User: Which surface of the target, a response regulator transcription factor from an Anaerolineae bacterium, does this antibody Fv cover?
Target: MLNRPVKYRVFIVEDHLAMRQAYAALIDREPNLELCGLAATAAEALQKIPECKPDLALIDVSLDGVSGIELIEQLQRLYPELLTLIISGHEESFYAQKAIQAGARGYIMKQRIQLISQAIQDVLNGKIYLSKKMKKSIFG
Starting Fv: VH: QVQLQQSGAELVKPGASVKISCKASGVDIDQGLYNWVKQRPGKGLEWIGQIYPPIGFTNYNGKFKGKATLTADKSSSTAYMQLSSLSSEDSAVYFCARQVDEGDEVVFDYWGQGTSVTVSS VL: DIQMTQTTSSLSASLGDRVTISCRASQDISDYLNWYQQKPDGTVKLLIYYADELQSGVPSRFSGSGSGTDYSLTISNLEQEDIATYFCQQTYDDPFTFGGGTKLEIK

Predicted structure:
């Protein structure tokens, strides 16, 4: 009965309104999670994250493509304890590898929206979340 | 055993709307995505879109935005597709297909029997 | 959109034959390729996923191969029940597009 967690705090970075609402709905369904903040841009995320103090940031790489991975690099330097989980429009080995190298703890396709809740839980439990294909590509 | 049972054939007039149902049994509708596929004679198969019932999230083939609307009712374990502003080009067989919510493969492992829609002039 | 091409629309073969059905993608799809069988009564079932993984319950005479842009479905020891139309589908990127189909007839 001891050590029942206070809710983990999740931050979302996604420029598309419908996708932000979908991710927020996924988080709201999880009893151990709470949404602490939202951002539409990398710059907004950098401004808000210090106040929110999230445990995990859910980052859509399609912010401008390159800016999503750059945001992870900046967040890793500034907040080494912050876990990051990347969402992308499709699975590309190059971007997934770069995201993991930048410090992300997981990489998911948007088309796999049903897996996002489990990925968040896995990453919070210290796992790296990747598809079977990505694990093979990155770790051999 | 997973089964997808679709509603019966529809004969409709141009300009009308139709709503096709796809009832899932043997699984909880919250444990998968539900895809819709159009088949016209001689035109092959076209993916229309998908719905994730737990949150009502939809993703459409851009060709079908404004034509198709996907919904789901968790209490009846049923996915729906509404087609609007029907024309002769909408005459087809429409399938629902389940995509598993486990694993990382996008696979349509169970298909409904199909629903024929005929738009009469 | 990724185009999937099955250049052979119809195939005729004898019982016991080995047949190969080809599917070409307009770009590299990294083995995100499924094969479906549609029987004459219209029913559809999954045969192969991820280019070469056999779905549970599918006879081992079905196999998939290929990579990149070029993929194949092989049916060995052709049986009467294999009369069907076969579709490839890419699932690399939405919209998830299908090949035009290859109708297999027996003699």
């Amino acid at each position: 009965m001891l050590n029942r967690p206070v809710k983990y705090r999740v931050f979302i970075v996604e420029d598309h309104l419908a996708m932000r609402q979908a991710y927020a709905a996924l988080i709201d369904r999880e009893p151990n999670l709470e949404l602490c903040g939202l951002a539409a841009t990398a710059a907004e995320a950098l401004q808000k994250i210090p106040e929110c103090k999230p445990d995990l940031a859910l980052i859509d790489v399609s912010l401008d493509g390159v800016s999503g991975i750059e945001l992870i690099e900046q967040l890793q330097r500034l907040y080494p304890e912050l876990l990051t989980l990347i969402i992308s429009g499709h699975e590309e080995s190059f971007y997934a590898q770069k995201a993991i190298q930048a410090g992300a703890r997981g990489y998911i396709m948007k088309q796999r929206i049903q897996l996002i809740s489990q990925a968040i839980q896995d990453v919070l439990n210290g796992k790296i979340y990747l598809s079977k294909k990505m694990k093979k590509s990155i770790f051999g | 055993q997973v089964q997808l049972q679709q509603s019966g054939a529809e004969l409709v007039k141009p300009g009308a709307s139709v709503k096709i149902s796809c009832k899932a049994s043997g699984v909880d509708i919250d444990q998968g995505l539900y895809n819709w596929v159009k088949q016209r004679p001689g035109k092959g198969l076209e993916w229309i879109g998908q719905i994730y019932p737990p949150i009502g999230f939809t993703n459409y083939n851009g060709k079908f935005k404004g034509k198709a609307t996907l919904t789901a009712d968790k209490s009846s374990s049923t996915a729906y597709m509404q087609l609007s502003s029907l024309s002769s080009e909408d005459s087809a067989v429409y399938f629902c297909a389940r995509q598993v919510d486990e694993g990382d493969e996008v696979v349509f492992d169970y298909w409904g029997q199909g629903t024929s829609v005929t738009v009469s002039s | 959109d990724i185009q999937m091409t099955q250049t052979t629309s119809s195939l005729s073969a004898s019982l016991g034959d080995r047949v190969t059905i080809s599917c070409r993608a307009s770009q590299d799809i990294s083995d995100y390729l499924n094969w479906y069988q549609q029987k004459p009564d219209g029913t559809v079932k999954l045969l192969i996923y991820y280019a070469d993984e056999l779905q549970s319950g599918v006879p081992s005479r079905f196999s998939g191969s290929g990579s990149g842009t070029d993929y194949s479905l092989t049916i060995s020891n052709l049986e009467q029940e294999d009369i069907a139309t076969y579709f490839c589908q890419q699932t690399y990127d939405d919209p998830f597009t299908f090949g035009g189909g290859t109708k297999l007839e027996i003699k």

Expert: It covers a helical face from M19 to R29, a loop at H90 and E91, the stretch around R112 to Q114, and S131 to K133. Binder residues are marked VH or VL, unmarked ones are the target's, and numbering is sequential along each chain. All structures and binding changes here are computed predictions, not observations.

User: The first variant pairs VH P54L with VL Y32M. The proline grazes R29, while the tyrosine hydrogen-bonds to E91 and rests against K133. What happens?

Expert: It is less likely to bind, by the model, so the starting design remains the incumbent. No reliable pose emerges. Methionine lacks tyrosine's hydroxyl and leucine may loosen the loop, but either could be responsible.

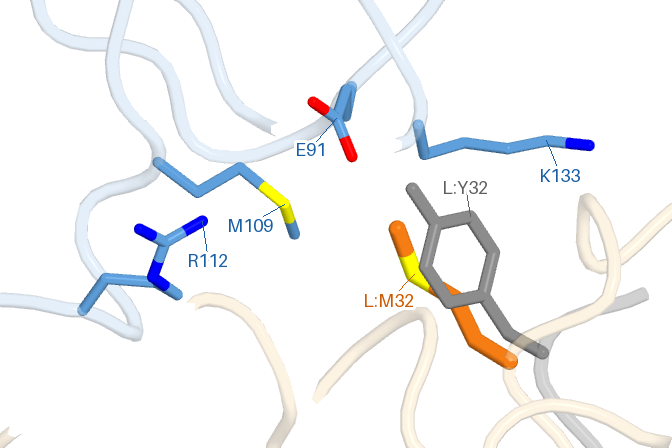
VL Y32M near E91, M109, R112 and K133, with the old side chain gray, the new one orange and target residues blue. In every panel, a dashed line is a polar contact in that particular model; the discussion ignores those that don't recur across predictions.

User: What about VH D104Y with VL Y32K, replacing that same tyrosine? The aspartate touches S131 and K132 and makes backbone hydrogen bonds involving R112 and K132.

Expert: The modelled interaction gets much weaker, and the pair is dropped. The binder's placement becomes uncertain. Removing an acid and adding a lysine may both suit this positively charged patch poorly.

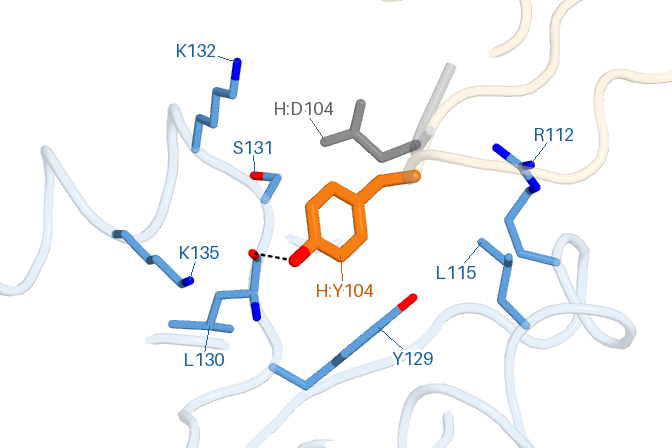
VH D104Y among R112, L115, S131 and K132.

User: And VL D94F, where the aspartate only brushes Q111?

Expert: This mutation is predicted to strengthen binding and gives a new incumbent. The ring lies against Q111, which also gains contact with VH V106 and a hydrogen bond from VH Q99 to its backbone. A broad side chain probably fills space the aspartate leaves empty.

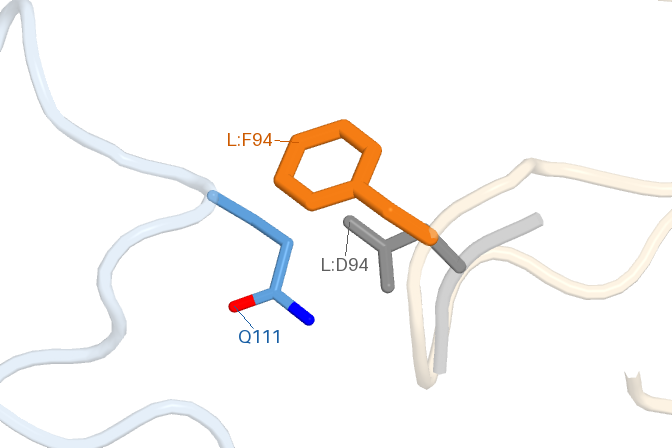
VL D94F beside Q111.

User: Next come VH I55H and VH V106I. The isoleucine sits against A22, A25, L26 and R29, and the valine against Q111 and R112.

Expert: Together they are expected to reduce affinity sharply, so neither stays. The model finds no convincing arrangement. Histidine may fit the largely nonpolar helix face badly, though the extra bulk at VH 106 could also matter.

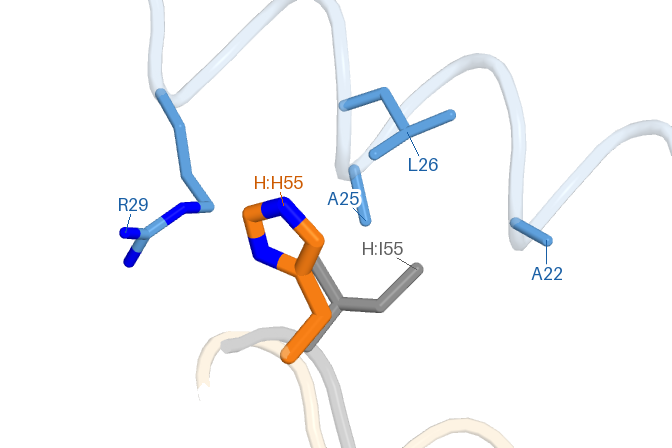
VH I55H, overlaid on the incumbent's pose, with A22, A25, L26 and R29.

User: How does VH I55L fare alone, against those same residues?

Expert: It is far less likely to bind, by the model, and isoleucine stays. There is no dependable pose to inspect. Leucine is just as large and similarly hydrophobic, which suggests the helix face needs isoleucine's particular branching.

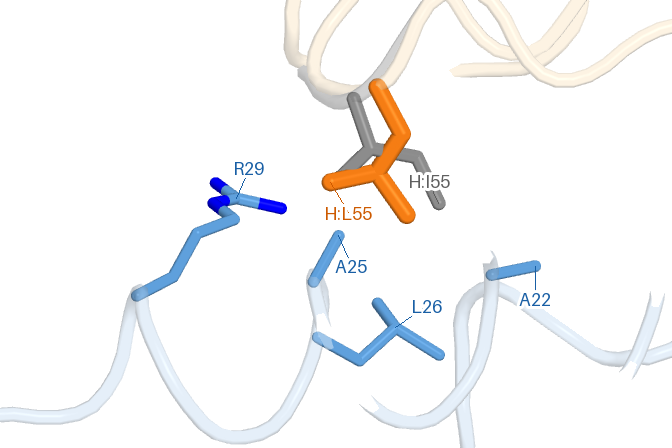
VH I55L facing A22, A25, L26 and R29.

User: VL Q55 has no lasting contact with the target. What does VL Q55Y do?

Expert: It is predicted to weaken binding and is set aside. The tyrosine makes no steady contact either. Elsewhere, hydrogen bonds from VH P54 to R29, VH V100 to Q114 and VL Y50 to R112 disappear, while VH D101 gains one to Q114. The effect seems indirect.

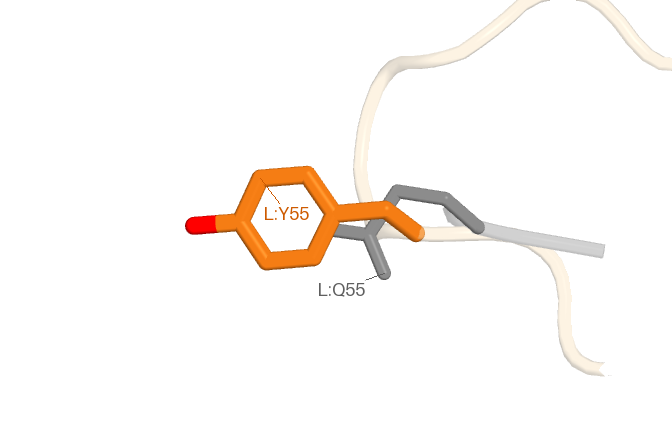
VL Q55Y, with no target residue near enough to draw.

User: Suppose VH I55D, on the helix face, accompanies VL Y50L, whose tyrosine hydrogen-bonds to R112?

Expert: The modelled interaction gets far weaker, leaving the incumbent in place. The complex has no trustworthy geometry. A charge against A22, A25 and L26 is plausibly costly, and leucine cannot supply the hydrogen bond, but their shares are unknown.

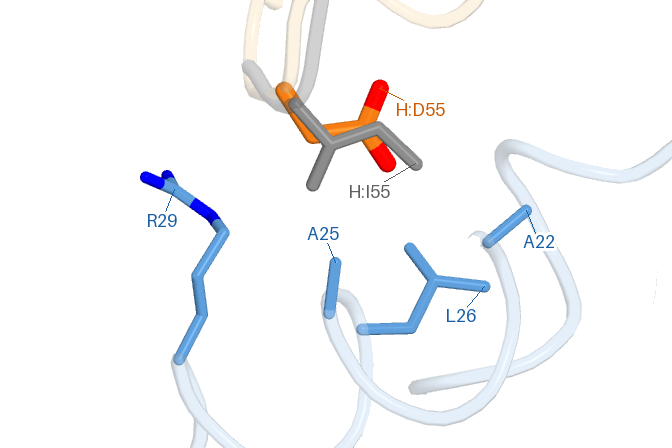
VH I55D, superimposed on the incumbent's pose, with A22, A25, L26 and R29.

User: What of VH D30E plus VH L33F? The aspartate forms a salt bridge with R29, and the leucine touches I113 and Q114.

Expert: The pair is expected to reduce affinity and is not kept. Glutamate misses the salt bridge, phenylalanine reaches only the same partners, and VH V100 loses its bond to Q114. The longer side chains may disturb the fit.

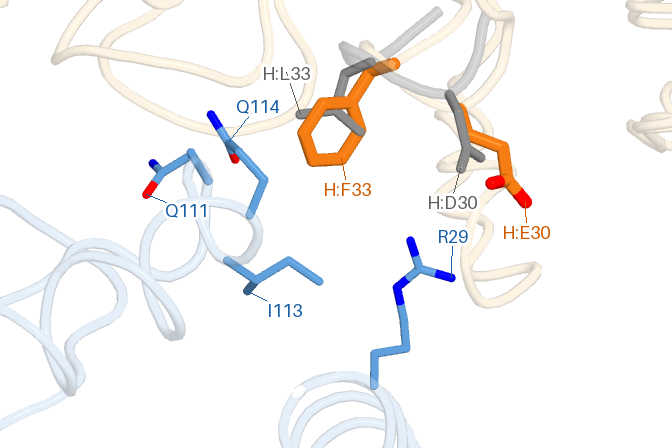
VH L33F and VH D30E near R29, Q111, I113 and Q114.

User: Now VH T58I with VL F94M. The threonine has no stable target contact, and the phenylalanine lies on Q111.

Expert: This variant is less likely to bind, by the model, so the incumbent holds. The isoleucine stays clear of the target, methionine hardly reaches Q111, and VH Q99 loses its bond there. Losing the ring is the likelier cause, though it is not isolated.

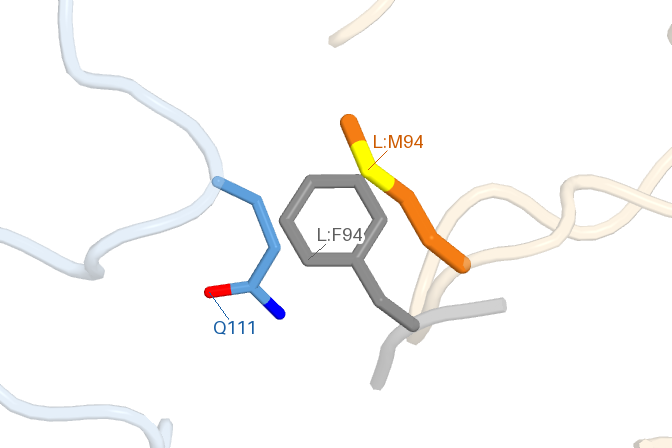
VL F94M next to Q111.

User: How about VH G56D and VH Q99E? The glycine makes no steady contact, while the glutamine bonds to the Q111 backbone.

Expert: The modelled interaction gets stronger, and both enter the incumbent. VH E99 forms a salt bridge with R112 and a hydrogen bond to Q114, and nearby VH backbone groups also engage R112. VH D56 stays off the target. Charge pairing may help, but neither mutation is tested alone.

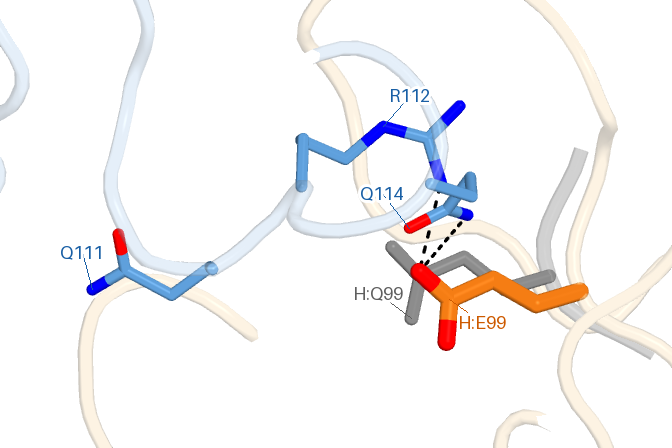
VH Q99E with Q111, R112 and Q114.

User: Then VH Q31D with VH D101A? The glutamine has no consistent partner, and the aspartate skims R112, Q114 and L115.

Expert: They are expected to enhance affinity and are both carried forward. VH A101 settles against Q114 and L115, its backbone bonding to Q114, while VH D31 makes no lasting contact. VH E105 replaces VH E99 in the salt bridge with R112, and VH D30 loses its bridge to R29. A small, neutral residue may let the loop sit closer, although the credit belongs to the pair.

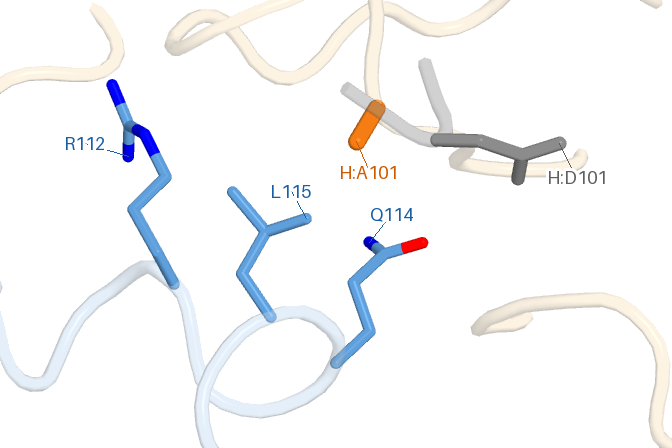
VH D101A against R112, Q114 and L115.

User: What follows from VH V107I, where the valine has no regular target contact?

Expert: Predicted binding is essentially unchanged, so valine stays. Isoleucine does not engage the target either, which probably explains the indifference.

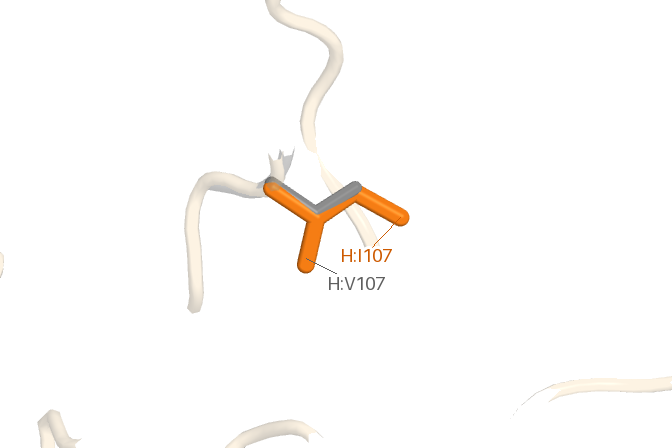
VH V107I, with no target residue in drawing range.

User: And VH E102I with VH F108Y, where neither original residue holds a steady contact?

Expert: The variant is about as likely to bind, by the model, and the incumbent stands. Neither replacement finds a partner, and VH L33 slips off I113 at no evident cost.

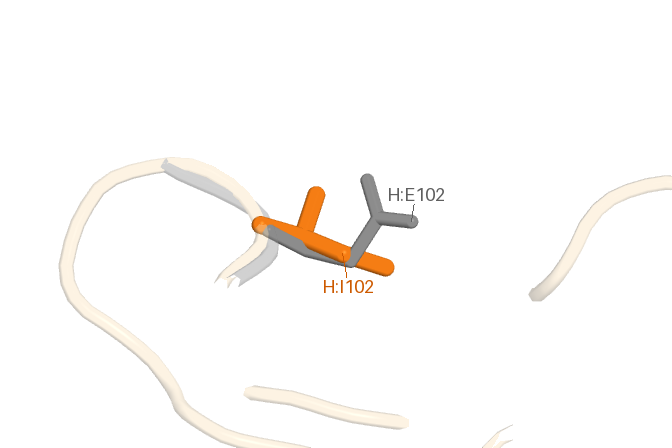
VH E102I, with no target residue close enough to show.

User: What does VL F94W do to the position resting on Q111?

Expert: It is predicted to strengthen binding and becomes the incumbent. Tryptophan keeps Q111 and also reaches M19 and K110, so its larger ring system probably covers more of this surface.

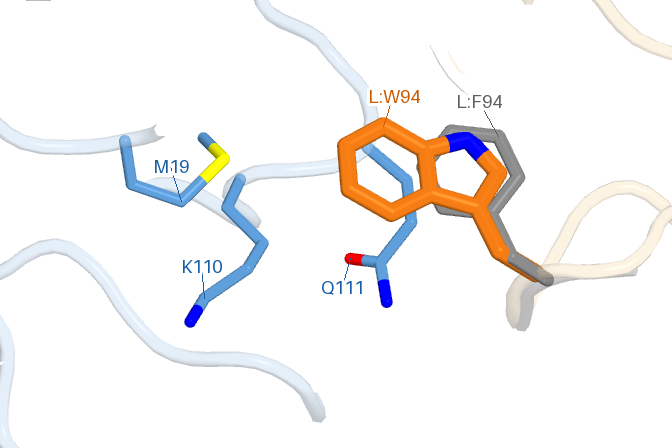
VL F94W with M19, K110 and Q111.

User: Which design is best overall, and what does this target want?

Expert: The best carries VH Q31D, G56D, Q99E and D101A, plus VL D94W. It is expected to bind far more strongly than the start, and its modelled interface is confident.
Final Fv: VH: QVQLQQSGAELVKPGASVKISCKASGVDIDDGLYNWVKQRPGKGLEWIGQIYPPIDFTNYNGKFKGKATLTADKSSSTAYMQLSSLSSEDSAVYFCAREVAEGDEVVFDYWGQGTSVTVSS VL: DIQMTQTTSSLSASLGDRVTISCRASQDISDYLNWYQQKPDGTVKLLIYYADELQSGVPSRFSGSGSGTDYSLTISNLEQEDIATYFCQQTYDWPFTFGGGTKLEIK

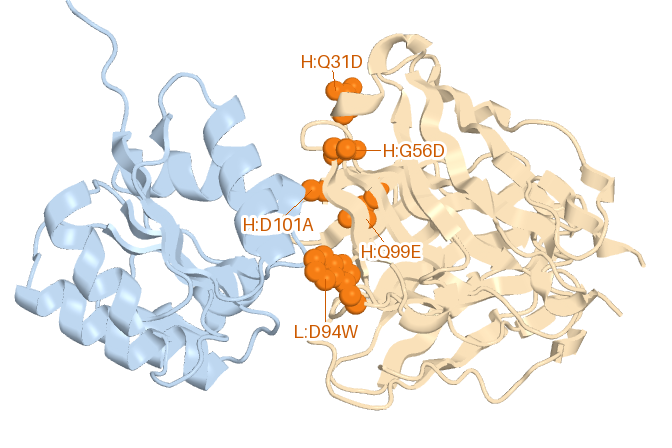
The whole final complex, with the target pale blue, the binder pale orange and side chains that differ from the start as orange spheres.

The predictions favor isoleucine at VH 55 and a large aromatic at VL 94, the preferences best supported by single mutations. VH F57 and VH L33 add nonpolar cover around I113. With less certainty, they favor a small residue at VH 101 against Q114 and L115, and acids at VH 99, 104 and 105 around Q114, K132 and R112. VL Y32 and VL Y92 supply rings and hydrogen bonds at the E91 loop.

They argue against reshaping VH 55, even to leucine, or giving up the ring at VL 94. Replacing VL Y32 or VH D104 looks risky, though the evidence comes only from paired mutations. Added bulk away from the target brings no predicted gain and, as at VL 55, can disturb contacts elsewhere.